Designing a minibinder against a cupin domain-containing protein

The target is a cupin domain-containing protein from Actinomycetes.

Target sequence: MPRILARTDQRTAPAGEGESGAVWKLQEEQRDLDSNIIALLPEGTIDAHTGPDLDVLIHVLAGSGQLATELDTLELMPGALVWLPRRSRRQFTAGPEGLRYLTVHQRRQALVLDAPPSRTAP

Starting binder: SKELKKYVKRINELADKIQDEGWSAKLINELKDLLKDFLKKFPQYKPELEQWLKENGLDYFVEAIKQ

Backbone model:
Amino acid sequence: MPRILARTDQRTAPAGEGESGAVWKLQEEQRDLDSNIIALLPEGTIDAHTGPDLDVLIHVLAGSGQLATELDTLELMPGALVWLPRRSRRQFTAGPEGLRYLTVHQRRQALVLDAPPSRTAP
Amino acid sequence: SKELKKYVKRINELADKIQDEGWSAKLINELKDLLKDFLKKFPQYKPELEQWLKENGLDYFVEAIKQ
């Protein structure tokens, strides 16, 4: 059923103590997309890492920060739409008021190990 | 088997948490230990697990669990 999942303004996502990380997550059991709202505390960071084999769209909701990539450092401001290609390096640093952004990407491929990988087949 | 499903569920939960919430030392160590324990019990799945790790941005753990 179509419905409102969340509000992204300050009234619907109050900051909690120690809330660097996902403050909202799409939880529909049947879905093609994964989506999160990430909140970083002032000067909080997500350490440099290589992303998965899927593309990510990011929409900056509030605050400010920087996104360091393999080639550039991008300034993050509310309203920015950011393209993160699969397998790209990324490091997030929140500005003095923190950083809040929405991520959207295809659903991650879950690990599935229901059967031995190759020897039971005819 | 239900033990296999329990490990797979926990691996998926930690992998999602690391990628959604950040690569903290606590979460990295928890997943590393879980993967090592899993491979002790289910070594036959090592190739498939390693491939999944590489495909899902968790290639750090491919090397980390060799130790």
């Amino acid at each position: 059923m179509p419905r409102i999942l969340a509000r992204t303004d300050q009234r619907t996502a109050p900051a909690g103590e120690g809330e660097s990380g996902a403050v909202w997550k799409l939880q529909e059991e049947q879905r093609d997309l994964d989506s999160n709202i990430i909140a970083l505390l002032p000067e909080g960071t997500i350490d440099a890492h290589t992303g998965p084999d899927l593309d990510v769209l990011i929409h900056v909701l509030a605050g400010s920060g920087q996104l360091a990539t393999e080639l550039d450092t991008l300034e993050l401001m509310p309203g920015a739409l950011v393209w993160l290609p699969r397998r790209s390096r990324r490091q997030f640093t929140a500005g003095p008021e923190g950083l809040r952004y929405l991520t959207v990407h295809q659903r991650r491929q879950a690990l599935v190990l229901d059967a031995p990988p190759s020897r039971t087949a005819p | 088997s239900k033990e296999l499903k329990k490990y797979v569920k926990r691996i998926n939960e930690l992998a999602d948490k690391i990628q959604d919430e950040g690569w903290s030392a606590k979460l990295i160590n928890e997943l590393k230990d879980l993967l090592k324990d899993f491979l002790k019990k289910f070594p036959q799945y090592k190739p498939e697990l390693e491939q999944w790790l590489k495909e899902n941005g968790l290639d750090y753990f491919v090397e980390a669990i060799k130790q």

All structures and binding outcomes here are computational predictions, and none has been measured.

1. N12L/N56E/G57D. In the starting binder, our first baseline, Asn12 lies against target Ala110 and Leu111 and hydrogen-bonds to the Leu111 backbone, while Asn56 and Gly57 only graze the target around Pro52. The mutant scores below the baseline. It cannot be placed reliably, so the cause is uncertain, though a leucine side chain cannot hydrogen-bond as asparagine does.

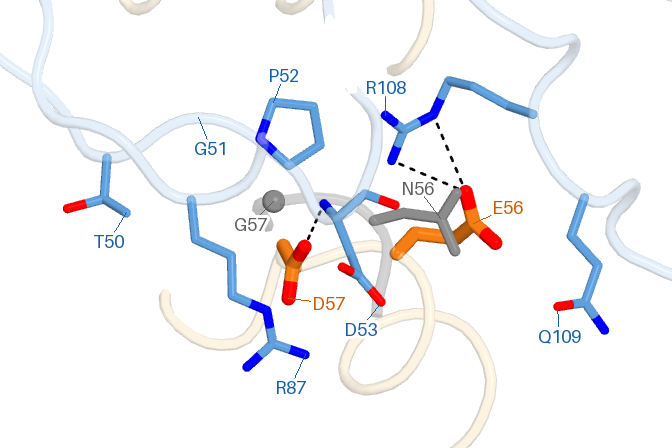
G57D and N56E near target Pro52, Arg87 and Arg108, with old side chains gray, new ones orange and target residues blue. Here and below, any dashes link polar atoms that lie close in one sampled model; a bond that most other predictions lack is treated as absent in the text.

2. W23F/E48D/K54W. Binder Trp23 rests on target His49, Glu48 touches target Leu113, and the Lys54 backbone hydrogen-bonds to target Arg87. This one scores above the baseline and replaces it. Phe23 stays on His49, Asp48 bonds to the backbone of target Ser118, and Trp54 keeps the backbone bond while packing against target Asp53 and Arg87. The broad indole plausibly helps, although its share cannot be separated.

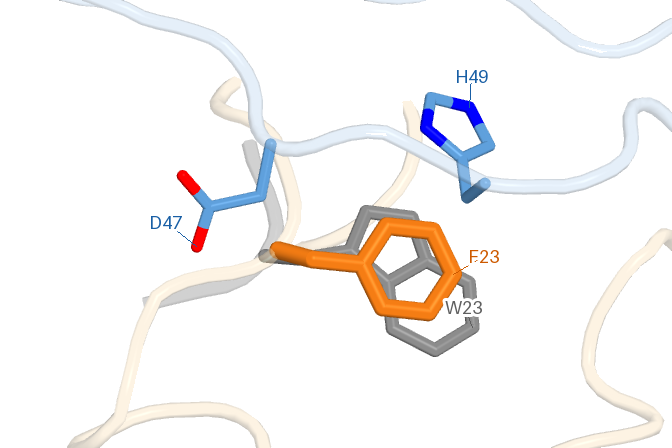
W23F beside target Asp47 and His49.

3. D20E/I28V/K46R. Binder Asp20 touches target Ala22 and forms a salt bridge with target Lys25; Ile28 and Lys46 have no lasting target contact. The mutant scores level with the baseline, which stays. Glu20 keeps both interactions and adds packing against Lys25, suggesting that either acid serves here.

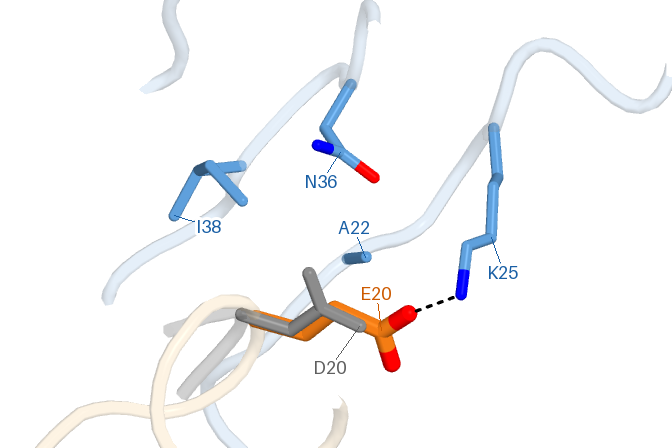
D20E near target Ala22 and Lys25.

4. Q19L/D20E/N56Q. Binder Gln19 packs and hydrogen-bonds with target Arg108, Asp20 meets target Ala22 and Lys25, and Asn56 skims target Pro52, Arg108 and Gln109. Scoring above the baseline, the set is carried forward. Leu19 only brushes Arg108 and Glu20 keeps the salt bridge, while Gln56 hydrogen-bonds to Arg108 and the Gln109 backbone. Glutamine's extra reach may be what helps, since the earlier mutant containing D20E made no difference.

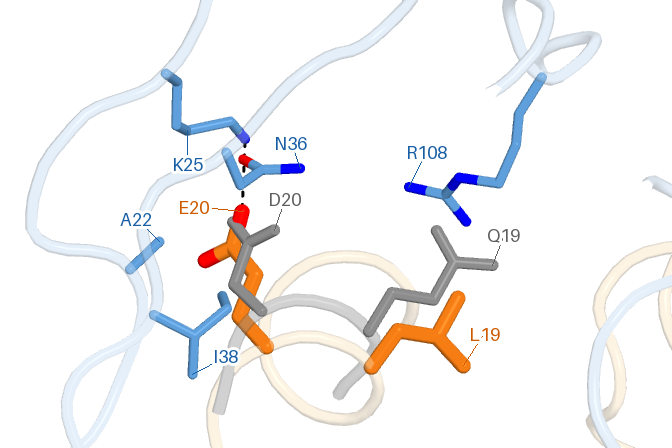
D20E and Q19L with target Lys25 and Arg108.

5. K5Q/Y45F/E55K. Binder Lys5 has no steady partner, Tyr45 leans on target Leu113, and Glu55 pairs backbone to backbone with target Asp53. The result is above the baseline, and all three are kept. Gln5 hydrogen-bonds to the Leu113 backbone, Phe45 covers target Leu113 and Asp114, and Lys55 adds packing on Asp53. Binder Glu20 also gains a backbone bond with target Ala22. The new bonds may contribute, as may removing a negative charge beside Asp53.

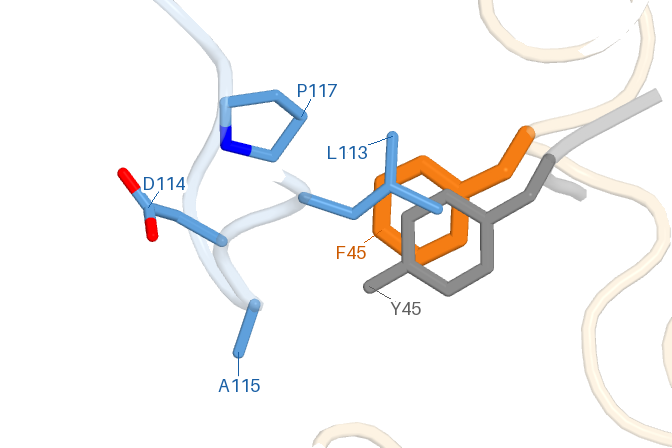
Y45F beside target Leu113 and Asp114.

6. L4V/W54Q/Q56M. Binder Leu4 contacts target Leu113, Trp54 covers target Asp53 and Arg87, and Gln56 bonds to target Arg108. The score falls far below the baseline. No dependable pose emerges, but the replacements shrink a hydrophobic side chain and remove both the indole and the amide that reached Arg108, any of which could matter.

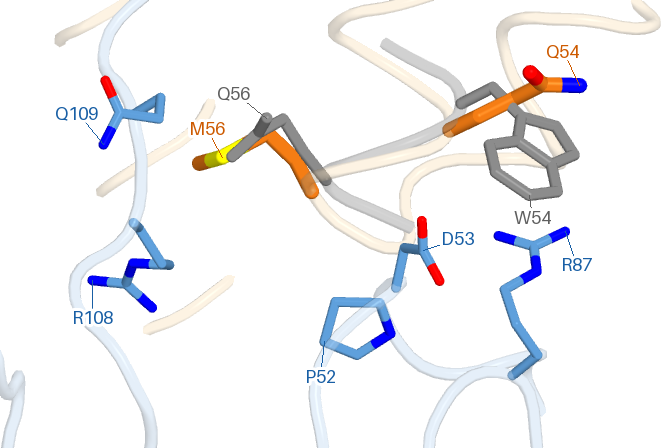
Q56M and W54Q near target Asp53, Arg87 and Arg108.

7. E20D/D48E/W54R. Binder Glu20 holds target Ala22 and Lys25, Asp48 grazes target Leu113, and Trp54 lies over target Asp53 and Arg87. This mutant scores below the baseline. Asp20 bridges to target Lys25 and Arg108 but loses the Ala22 bond, and Glu48 reaches Leu113. Arg54 retains only the backbone bond, and binder Gln56 releases Arg108. Lost indole packing and a positive charge near Arg87 may outweigh the added salt bridge.

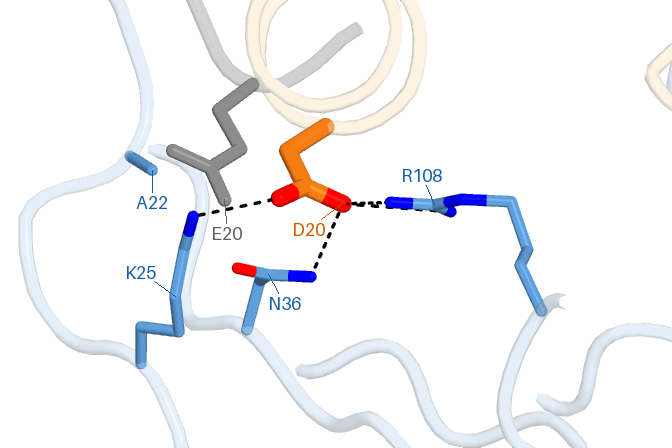
E20D among target Ala22, Lys25, Asn36 and Arg108.

8. L4E/N12V/W52Y. Binder Leu4 sits on target Leu113, while Asn12 and Trp52 pack against target Ala110 and Leu111, bonding to the target backbone at Leu111 and Gln109 respectively. The combination scores far below the baseline. Glu4 and Val12 hardly reach the target, and Tyr52 packs without the hydrogen bond. This stretch appears to need both nonpolar cover and partners for its backbone.

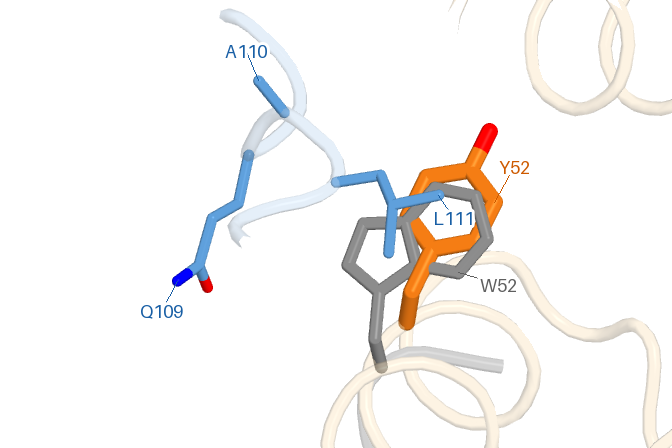
W52Y beside target Gln109, Ala110 and Leu111.

9. L19E/W54Y/G57Y. In this baseline, binder Leu19 rests against target Arg108, Trp54 against target Asp53 and Arg87, and loop residue Gly57 skirts the target near Pro52. The mutant comes in far below. Glu19 forms salt bridges with target Lys25 and Arg108 but approaches target Asp34. Tyr54 loses the packing, Tyr57 adds little, and binder Gln56 loses its Arg108 bond. Repulsion from Asp34 and the missing contacts probably cost more than the bridges return.

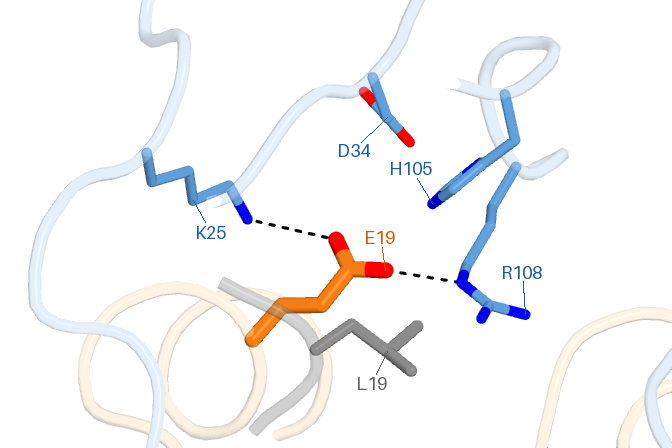
L19E near target Lys25, Asp34 and Arg108, with the old binder superposed on the new pose.

10. L4F/N12I/F38Q. Binder Leu4 and Phe38, from the first and second helices, both meet target Leu113, and Asn12 bonds to the backbone of target Leu111. These replacements score far below the baseline. Phe4 and Ile12 still pack, but the hydrogen bond is gone and Gln38 makes no stable contact. That again suggests value in Asn12 and in hydrophobic surroundings for Leu113.

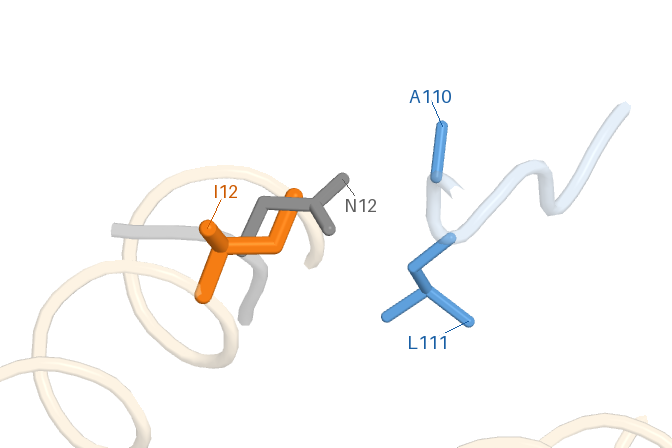
N12I beside target Ala110 and Leu111.

11. L4M/V8H/L49F. Binder Leu4 touches target Leu113, Val8 spans target Leu111 and Leu113, and Leu49 just reaches Leu111. The score lands far below the baseline. Yet all three new side chains pack on the target, and His8 bonds to the Leu113 backbone. Although binder Glu20 loses its bond to target Ala22, the contacts do not readily explain so large a drop; crowding is one possibility.

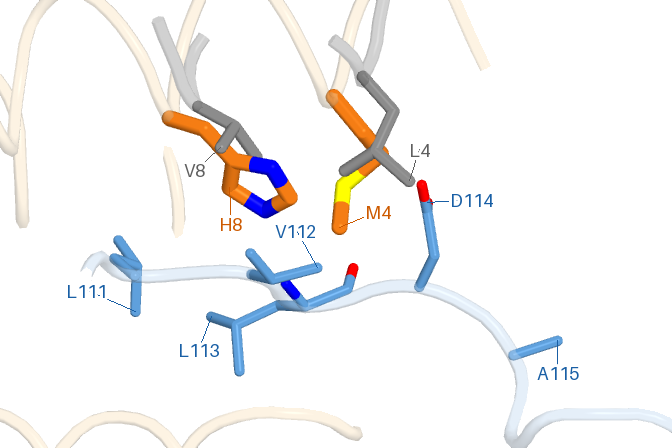
V8H and L4M along target Leu111 to Ala115.

12. V8L/W54E/D59I. Binder Val8 contacts target Leu111 and Leu113, Trp54 covers target Asp53 and Arg87, and Asp59, on the fourth helix, forms a salt bridge with that arginine. The mutant scores far below the baseline. Leu8 keeps both contacts, though binder Leu4 comes off Leu113. Glu54 scarcely meets Arg87 and Ile59 has no steady partner, so a loosened hold on the arginine is a likely cause.

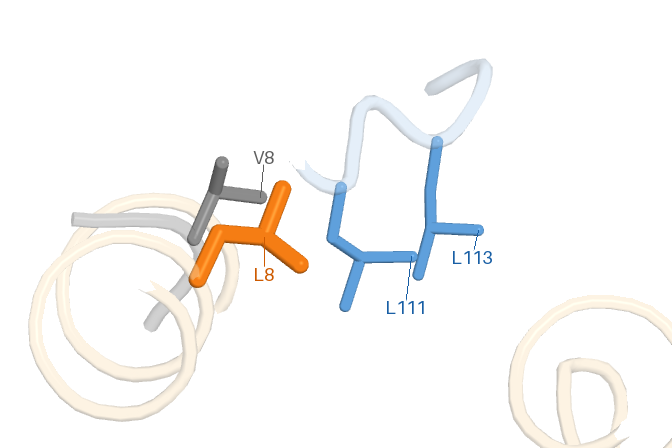
V8L with target Leu111 and Leu113.

13. L4Y/F45M/Q56L. Binder Leu4 and Phe45 both press on target Leu113, and Gln56 hydrogen-bonds to target Arg108. The outcome is far below the baseline. Without a trustworthy pose, we can only suspect disturbed packing around Leu113 or the loss of the Gln56 amide.

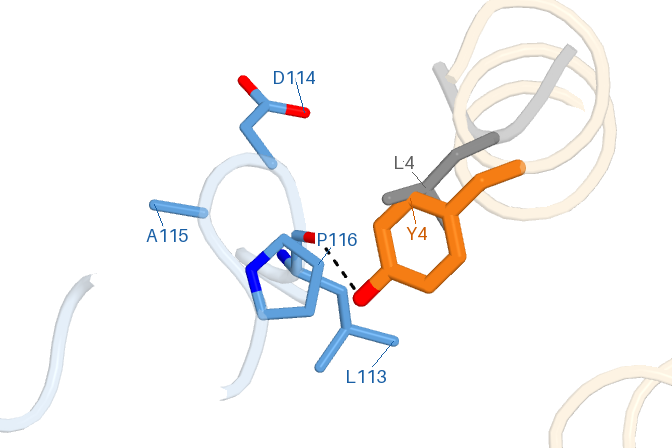
L4Y near target Leu113 to Pro116.

14. L31M/Y60I/K66N. Binder Leu31, in the second helix, and Tyr60 and Lys66, in the fourth, make no persistent target contact. The mutant scores above the baseline and takes its place. The new residues also stay off the target, while binder Asp48 settles against target Leu113. Direct contacts explain little, so the effect may run through the packing of the helices.

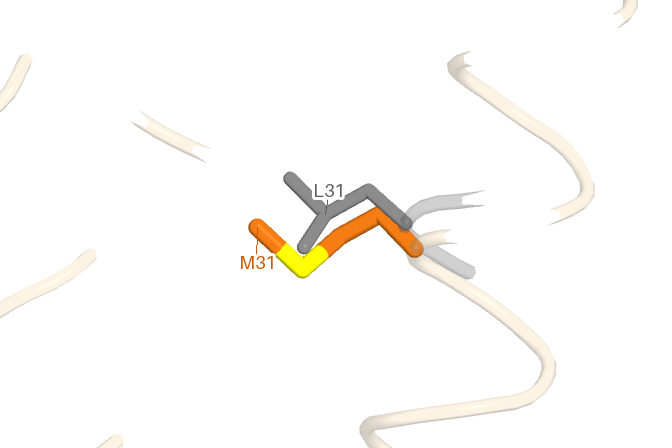
L31M, with no target residue close enough to draw.

15. E20Q/W54Y/K55M. Binder Glu20 pairs with target Lys25, Trp54 covers target Asp53 and Arg87, and Lys55 also contacts Asp53. Together they score far below the baseline when replaced. The backbone bonds survive, but Gln20 cannot form the salt bridge, Tyr54 packs only on Arg87, and Met55 offers Asp53 no positive charge. Poorer charge matching and a smaller ring may both count.

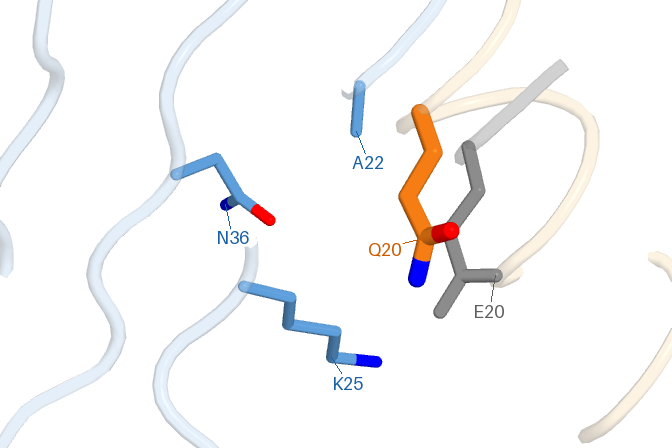
E20Q beside target Ala22 and Lys25.

16. K2Y/S24P/D37S. None of binder Lys2, Ser24 or Asp37 steadily touches the target. The mutant scores above the baseline and is kept. The replacements make no steady contacts either, but binder Glu20 and Phe23 gain packing on target Ala22 and His49 respectively, while binder Glu21 nears the like-charged target Glu19. Proline may stiffen the loop carrying Phe23, though nothing isolates that effect.

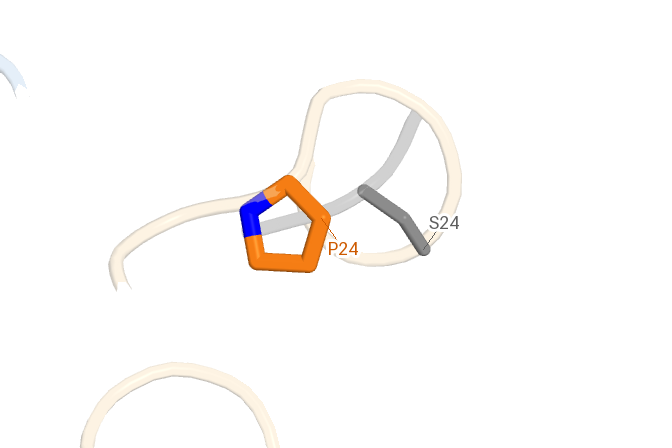
S24P, with no target residue near enough to show.

The last mutant is the best overall. It combines the replacements of mutants 2, 4, 5, 14 and 16, scores far above the start and has a confidently predicted interface.

Final binder: SYELQKYVKRINELADKILEEGFPAKLINEMKDLLKSFLKKFPQFKPDLEQWLWKQGLDIFVEAINQ

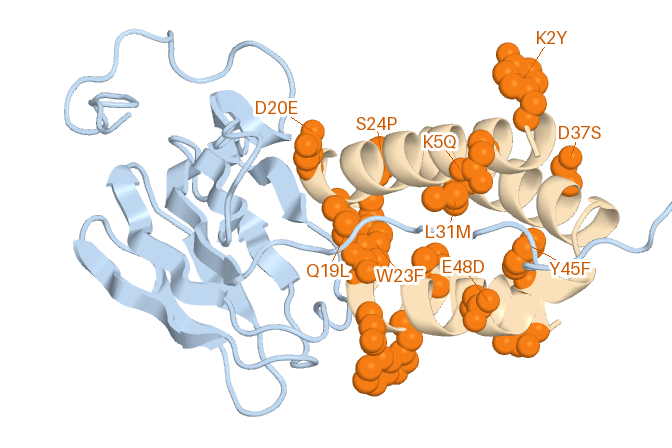
The final complex, with the target pale blue, the binder pale orange and side chains that differ from the start as orange spheres.

The predictions favor a binder that fits closely around target Gln109 to Leu113. Binder Leu4, Val8, Ile11, Phe38 and Phe45 supply hydrophobic cover for the target's two leucines, while Gln5, Asn12 and Trp52 hydrogen-bond to the backbone of that stretch. Target Arg108 is best served by acidic Asp16, nonpolar Leu19 and the Gln56 amide on the binder, and target Lys25 by an acid at binder position 20. Around target Asp53 and Arg87, the favored binder set is the large ring of Trp54, basic Lys55 and acidic Asp59, with an aromatic at position 23 to meet target His49.

The predictions disfavor resizing or adding polarity at binder positions 4 and 8, trading the amides at 12 and 56 for hydrophobic groups, replacing Trp54, neutralizing 20 or 59, and placing an acid at 19 near target Asp34. Because the replacements always come in groups, each of these preferences remains an inference.